Engineer: The target is the ATP-dependent Clp protease adapter protein ClpS: MANLPNTTRPADHDTALKPEVAKPKLPPMFKVLLLNDDYTPMEFVVECIERFFNKSREQATQIMLKVHTEGVAVCGVYPQDIAETKMNQVLNYAKAQQHPLQCVVEPA

The starting nanobody, numbered sequentially along its chain, is: DVQLVESGGGLVQPGGSLRLSCAASGFTLSAYIVGWFRQAPGKEREFIGAIVWSNGITFYAVSVKGRFTISRDNSKNTLYLQMNSLRPEDTAVYYCAAVVFGGRIRPEMDYWGQGTLVTVSS

This is the structural model for those sequences.
């Protein structure tokens, strides 16, 4: 039985900081992660990575192997709106093919 | 009676090299992902690297990337691990493992070898 980490996003109400005059910063970046499970076919995972993250077949296979062997892998790093779009594309495609593939977004 | 049998382990000095072999019998590897894991005493088993047998695509753990190379010899049904620039922290029992490539994205390998001991010591 795989003991996969839960993908709940942290809530941290203790980090409220006073606004200050600051120079513009780079936009915050987010990782899009795939998690393993006992049911999703390996070839489907490769297809998702190729299709939605613009990876070659070799790169997508390597990311899939990392999911298989290490439980989680980063598919890409994007600004938040793009990362969430990528996550939703994977989840919707997996649901349409009746696979429980999990995909989450977290700060880079 | 599927078997994976590792060989080539031994004692080596830091900075040295060693080549491990994993011979498969009772099945052809063409449908498999085959890889290497290691386990040091008192530690959890660690993934090293793997190869998709049919197309030669490899993947390596960060801890060994650039130092270890996986290759295969299809005519001998044998996987190799070339280990260079060995360090004392590479001391472990090294295991060969296989999982069918057409299977599910799950953490378990289908078959494991018995392991071969590598000791890196001055």
């Amino acid at each position: 039985m795989a003991n996969l980490p839960n993908t709940t996003r942290p809530a941290d109400h203790d980090t409220a900081l006073k606004p200050e005059v600051a120079k513009p910063k780079l936009p915050p970046m987010f990782k899009v992660l795939l998690l393993n499970d006992d049911y999703t076919p390996m070839e489907f995972v490769v297809e998702c990575i190729e299709r939605f993250f613009n990876k070659s077949r070799e790169q997508a296979t390597q990311i899939m192997l990392k999911v298989h062997t290490e439980g989680v892998a980063v598919c890409g790093v994007y600004p938040q709106d793009i990362a969430e779009t990528k996550m939703n594309q994977v989840l919707n495609y997996a649901k349409a093919q009746q696979h429980p593939l999990q995909c989450v977004v977290e700060p880079a | 009676d599927v078997q994976l049998v590792e060989s080539g382990g031994g004692l080596v000095q830091p900075g040295g090299s060693l080549r491990l072999s994993c011979a498969a019998s009772g099945f052809t590897l063409s449908a498999y992902i085959v890889g290497w894991f290691r386990q040091a005493p008192g530690k959890e088993r660690e993934f090293i690297g793997a190869i998709v047998w049919s197309n030669g695509i490899t993947f390596y753990a960060v801890s060994v990337k650039g130092r270890f190379t996986i290759s295969r010899d299809n005519s001998k049904n044998t996987l190799y691990l070339q280990m260079n620039s060995l360090r004392p922290e590479d001391t472990a029992v090294y295991y060969c493992a296989a999982v069918v490539f057409g299977g599910r994205i799950r953490p378990e390998m289908d078959y494991w070898g018995q392991g071969t001991l590598v000791t890196v010591s001055s």

Analyst: All structures and binding effects here are computed predictions, not experimental measurements.

Engineer: The first round is I57L, in the binder's CDR2, where isoleucine rests against the target's E58 and T61. What happens?

Analyst: It scores below the starting design, which remains the parent. No reliable pose emerges, so I can only infer that this helical surface suits isoleucine's branching better than leucine's.

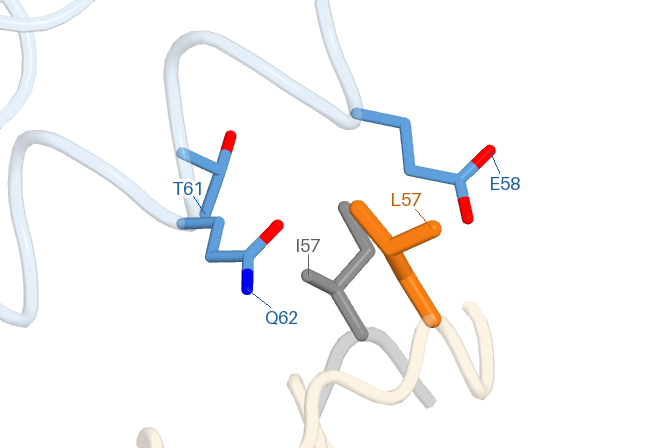
I57L beside target E58, T61 and Q62, with the old side chain gray, the new one orange and target residues blue. Dashes in these pictures mark polar contacts in a single prediction; the text follows the consensus of the predictions, so the two can differ.

Engineer: In CDR1, I33 touches the target's M42 and L65. How does I33F fare?

Analyst: It is a predicted loss, so isoleucine stays. The variant's placement is uncertain, but an aromatic ring may be too bulky for this hydrophobic patch.

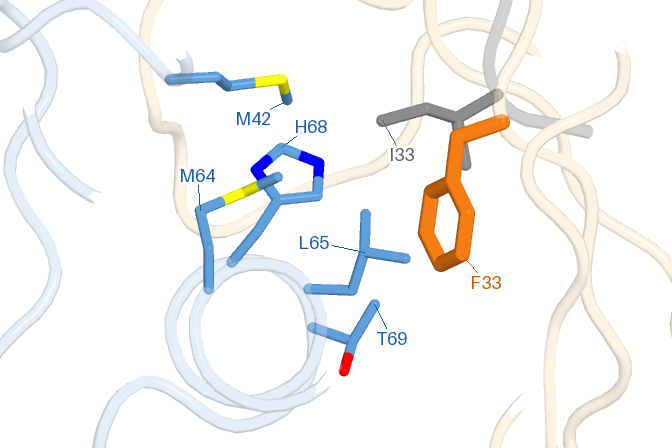
I33F with target M42, M64, L65, H68 and T69.

Engineer: What about N55E, at a CDR2 position with no consistent target contact?

Analyst: The modelled interaction gets stronger, and this becomes the parent. E55 forms a salt bridge with the target's R57, the likely source of the gain. A backbone hydrogen bond to target D37 also shifts from binder I105 to R106.

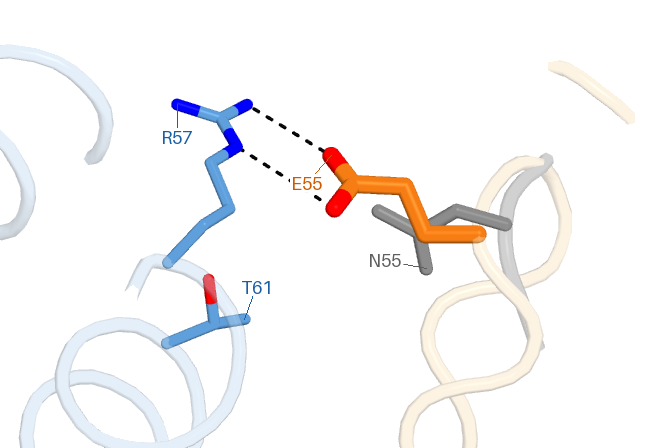
N55E with target R57 and T61.

Engineer: P107 in CDR3 only grazes the target's N36, D38 and H68. What does P107K do?

Analyst: It scores about level with the parent and is not kept. Lysine brushes target N36, H68 and T69, and a few contacts shift elsewhere. Neither side chain seems to contribute much.

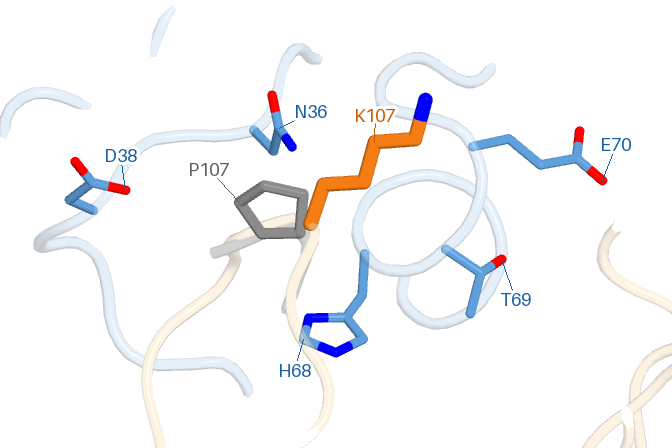
P107K with target N36, D38, H68, T69 and E70.

Engineer: G103 in CDR3 shares a backbone hydrogen bond with the target's M42. And G103V?

Analyst: That brings a large predicted loss, with no dependable pose. The loop may need a backbone shape or a close approach that glycine allows and branched valine hinders.

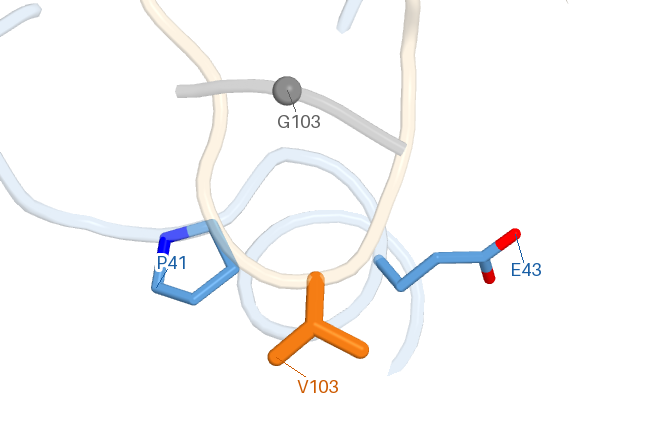
G103V laid onto the parent's pose, with target P41 and E43.

Engineer: F101, also in CDR3, lies against the target's M64. How does F101I compare?

Analyst: It is expected to be a much weaker binder. Its contacts cannot be assigned with confidence, but isoleucine is hydrophobic too, which suggests that the ring's reach and flat shape matter.

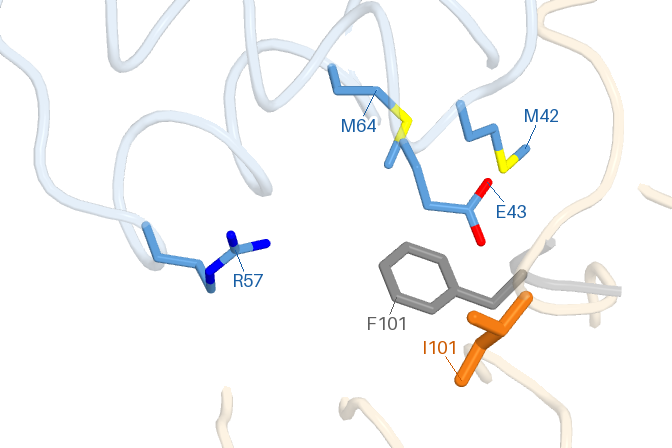
F101I with target M42, E43, R57 and M64.

Engineer: I105 in CDR3 sits among the target's N36, D37, T40, V45, M64, V67 and H68, with a backbone hydrogen bond to T40. What comes of I105M?

Analyst: A large predicted gain, which is carried forward. Methionine keeps the T40 bond and much of the packing, touches target M42, and adds a hydrogen bond from its backbone to N36. Binder V52 loses target L65, and R106 loses its D37 bond. The longer, flexible side chain probably fits this largely hydrophobic pocket better.

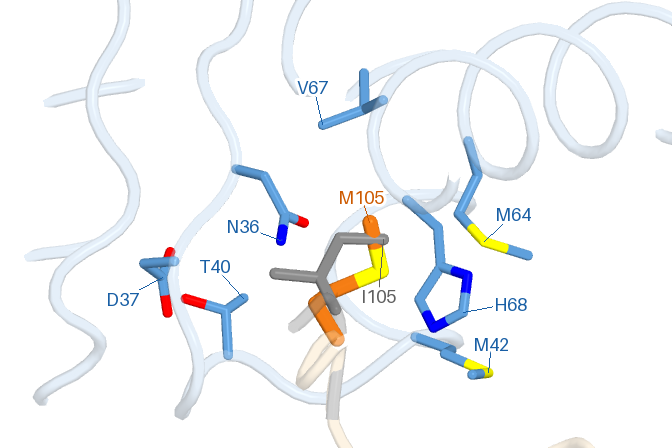
I105M with target N36, D37, T40, M42, M64, V67 and H68.

Engineer: Back at the glycine bonded to the target's M42, what does G103F give?

Analyst: It scores far below the parent. The M42 bond survives, but binder R104 loses its hydrogen bond to target Y39, and M105 its packing against N36. Although F101 gains contacts, replacing glycine seems to disturb the neighbouring stretch of loop.

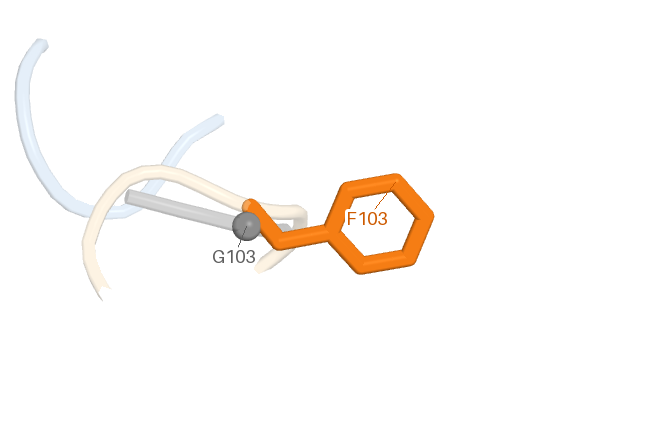
The G103F change in the binder.

Engineer: F59 in CDR2 covers the target's L65 and K66. What is the result of F59P?

Analyst: The modelled interaction gets much weaker. Proline reaches only L65, and the backbone of binder T58 loses its hydrogen bond to target Q62. Proline likely both shrinks the contact surface and distorts the strand.

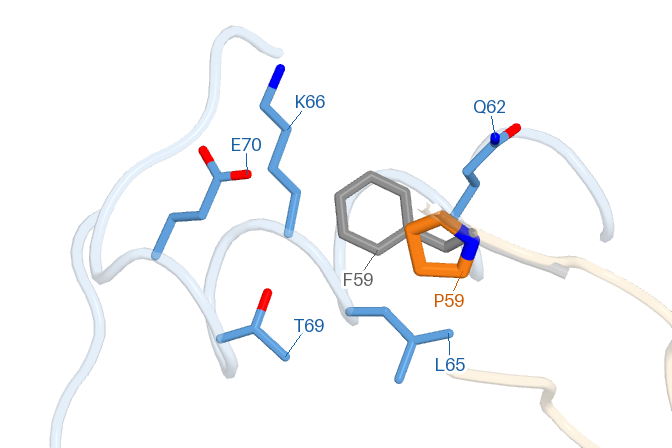
F59P with target Q62, L65, K66, T69 and E70.

Engineer: G102 in CDR3 has no lasting contact with the target. What about G102R?

Analyst: The predicted loss is large, even though arginine meets target E43 and forms a salt bridge with it. The contacts don't explain this; perhaps the loop needs glycine's flexibility here as well.

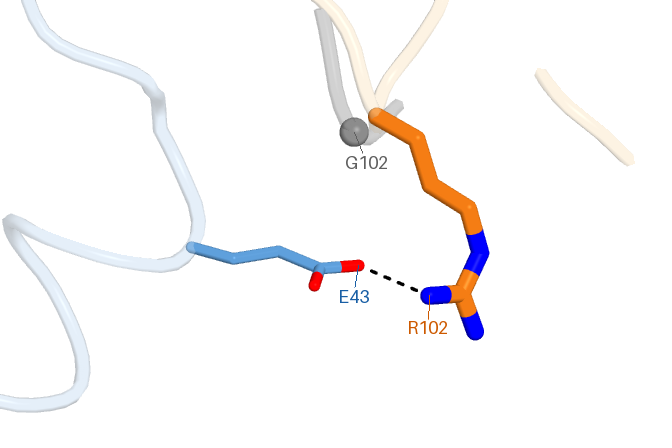
G102R with target E43.

Engineer: R106 in CDR3 leans on the target's D38, and its backbone hydrogen-bonds to D38 and H68. How does R106N do?

Analyst: It scores far below the parent. Asparagine still touches D38 and bonds to H68, but the D38 backbone bond goes, as does binder M105's packing against target N36. Arginine's positive charge may help seat the loop beside the acidic D37 and D38.

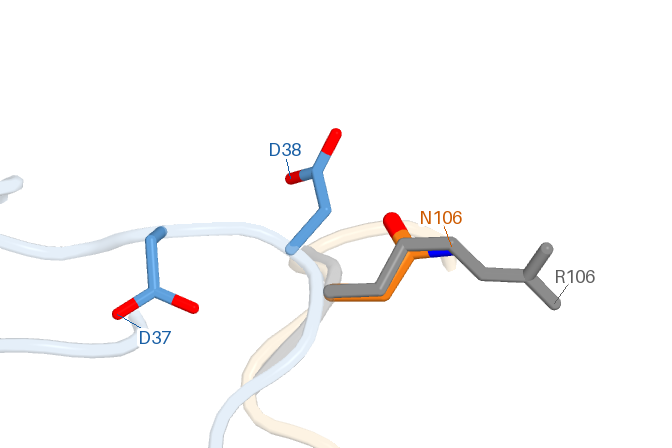
R106N with target D37 and D38.

Engineer: E108 in CDR3 makes no regular target contact. What follows from E108G?

Analyst: It is expected to be a stronger binder and becomes the parent. Glycine only skims target H68, so direct contact explains little. It might relax the loop, or remove a charge that is unfavorable at this particular spot.

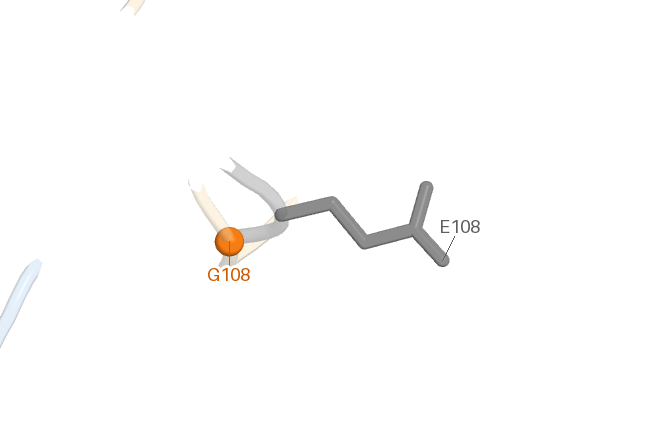
The E108G change in the binder.

Engineer: In this parent, M109 in CDR3 also lacks a stable contact. And M109F?

Analyst: Predicted binding is essentially unchanged, so methionine stays. The ring settles against target H68, but that added contact brings no evident benefit.

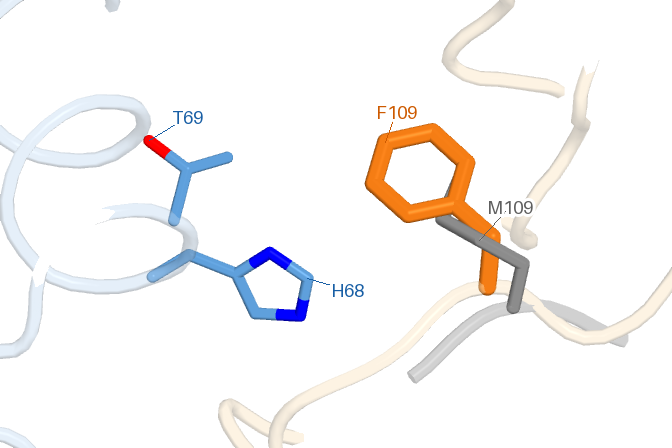
M109F with target H68 and T69.

Engineer: V100 in CDR3 lightly touches the target's M42. How does V100D turn out?

Analyst: It scores above the parent and takes its place. Aspartate hardly touches M42 either, but binder V99 and F101 now rest against that residue, while M105 loses packing with target T40. The benefit may be indirect, through a small adjustment of the loop.

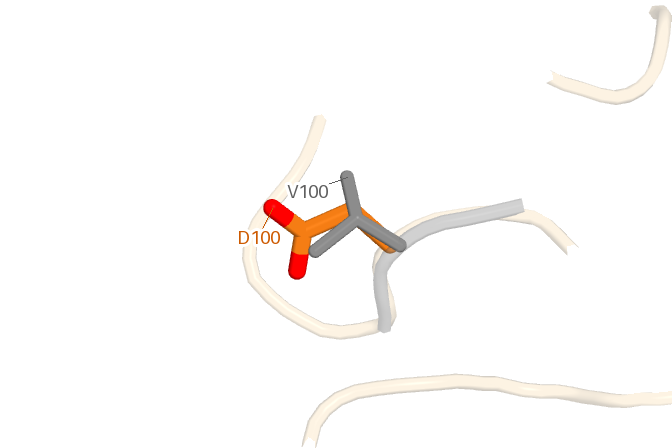
The V100D change in the binder.

Engineer: F101 now contacts the target's M42, E43 and M64. What does F101D do?

Analyst: The modelled interaction becomes far weaker, and no trustworthy pose results. As with isoleucine, losing the ring is the likely cost, and aspartate may also be repelled by E43.

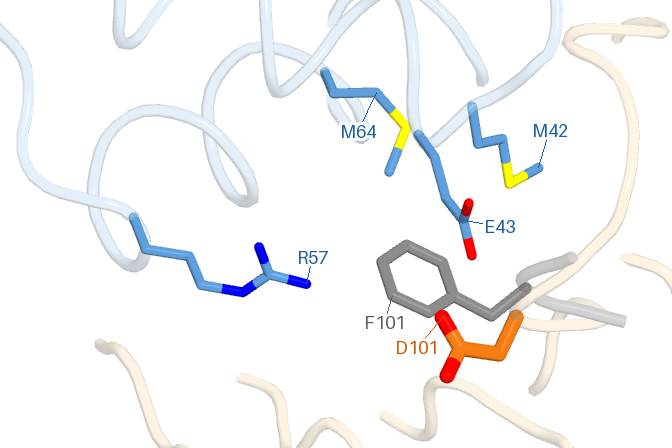
F101D with target M42, E43, R57 and M64.

Engineer: R106 still touches the target's D38, with backbone bonds to D38 and H68. What about R106E?

Analyst: That is a large predicted loss. Glutamate stays against D38 but loses both bonds, and contacts rearrange across the interface. Together with R106N, this suggests that the target's acidic loop prefers arginine to a neutral or negative replacement.

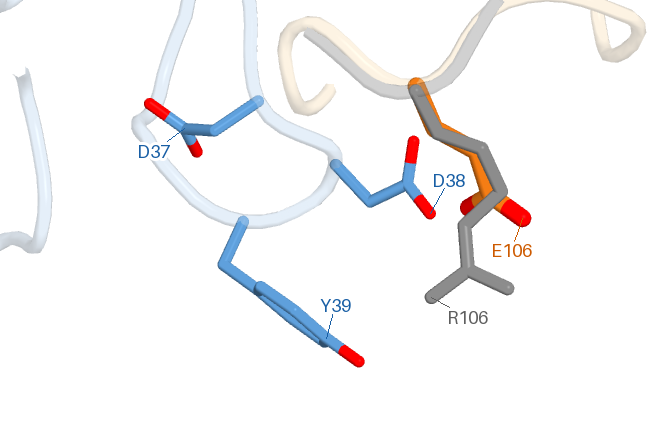
R106E with target D37, D38 and Y39.

Engineer: R104 in CDR3 lies along the target's Y39, T40 and P41, and hydrogen-bonds to the Y39 backbone. How does R104G fare?

Analyst: It is expected to bind much more weakly. The pose is uncertain, but glycine has no side chain to supply that packing or bond, which probably removes an anchor.

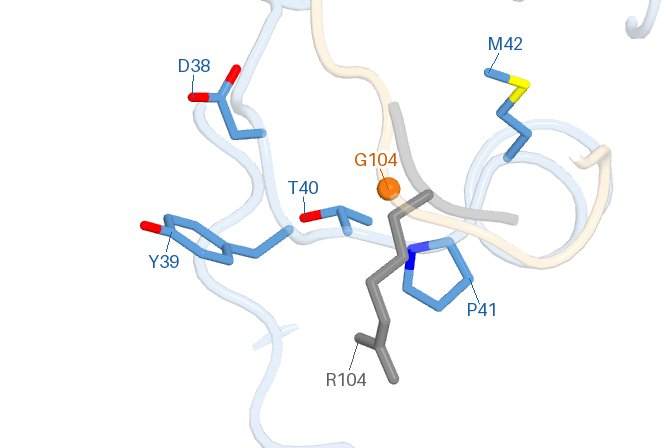
R104G with target D38, Y39, T40, P41 and M42.

Engineer: G103 retains its backbone bond to the target's M42. What happens with G103A?

Analyst: It scores far below the parent. The bond persists, and only binder V99's contact with M42 disappears, which hardly accounts for the drop. Since alanine, valine and phenylalanine all lose heavily, glycine's backbone freedom is the likeliest requirement.

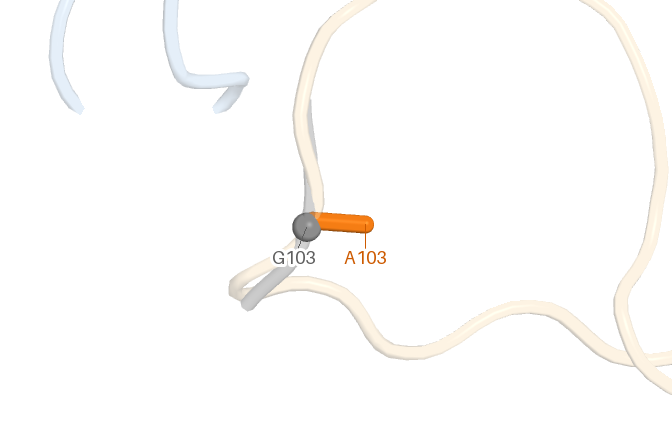
The G103A change in the binder.

Engineer: Which design ranks highest overall?

Analyst: The one carrying N55E+V100D+I105M+E108G. It scores far above the start, with a confidently predicted interface, and its sequence is: DVQLVESGGGLVQPGGSLRLSCAASGFTLSAYIVGWFRQAPGKEREFIGAIVWSEGITFYAVSVKGRFTISRDNSKNTLYLQMNSLRPEDTAVYYCAAVDFGGRMRPGMDYWGQGTLVTVSS

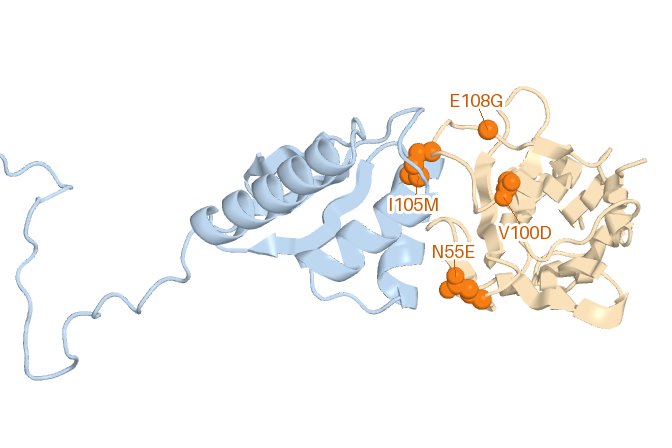
The whole final complex, with the target pale blue, the binder pale orange and side chains that differ from the start as orange spheres.

Engineer: What does this target want from a binder?

Analyst: The predictions favor an interface centred on CDR3. Methionine at binder position 105 fills the pocket lined by target M42, V45, M64, V67 and H68, with backbone bonds to N36 and T40. Arginines flank it, R104 along target Y39 to P41 and R106 beside D38. Position 101 favors an aromatic ring against target M42, E43 and M64, and positions 102 and 103 favor glycine.

Along the target's helices, the favored binder residues are glutamate at 55, opposite R57, isoleucine at 33 and 57, and phenylalanine at 59, over L65 and K66. Binder D100 and G108 appear to help indirectly, while the changes at 107 and 109 make little difference.

The predictions argue against replacing G102 or G103, giving up either flanking arginine, removing the ring at 101, or putting proline at 59, and less strongly against phenylalanine at 33 or leucine at 57. An extra contact, even a salt bridge, does not by itself mean stronger predicted binding.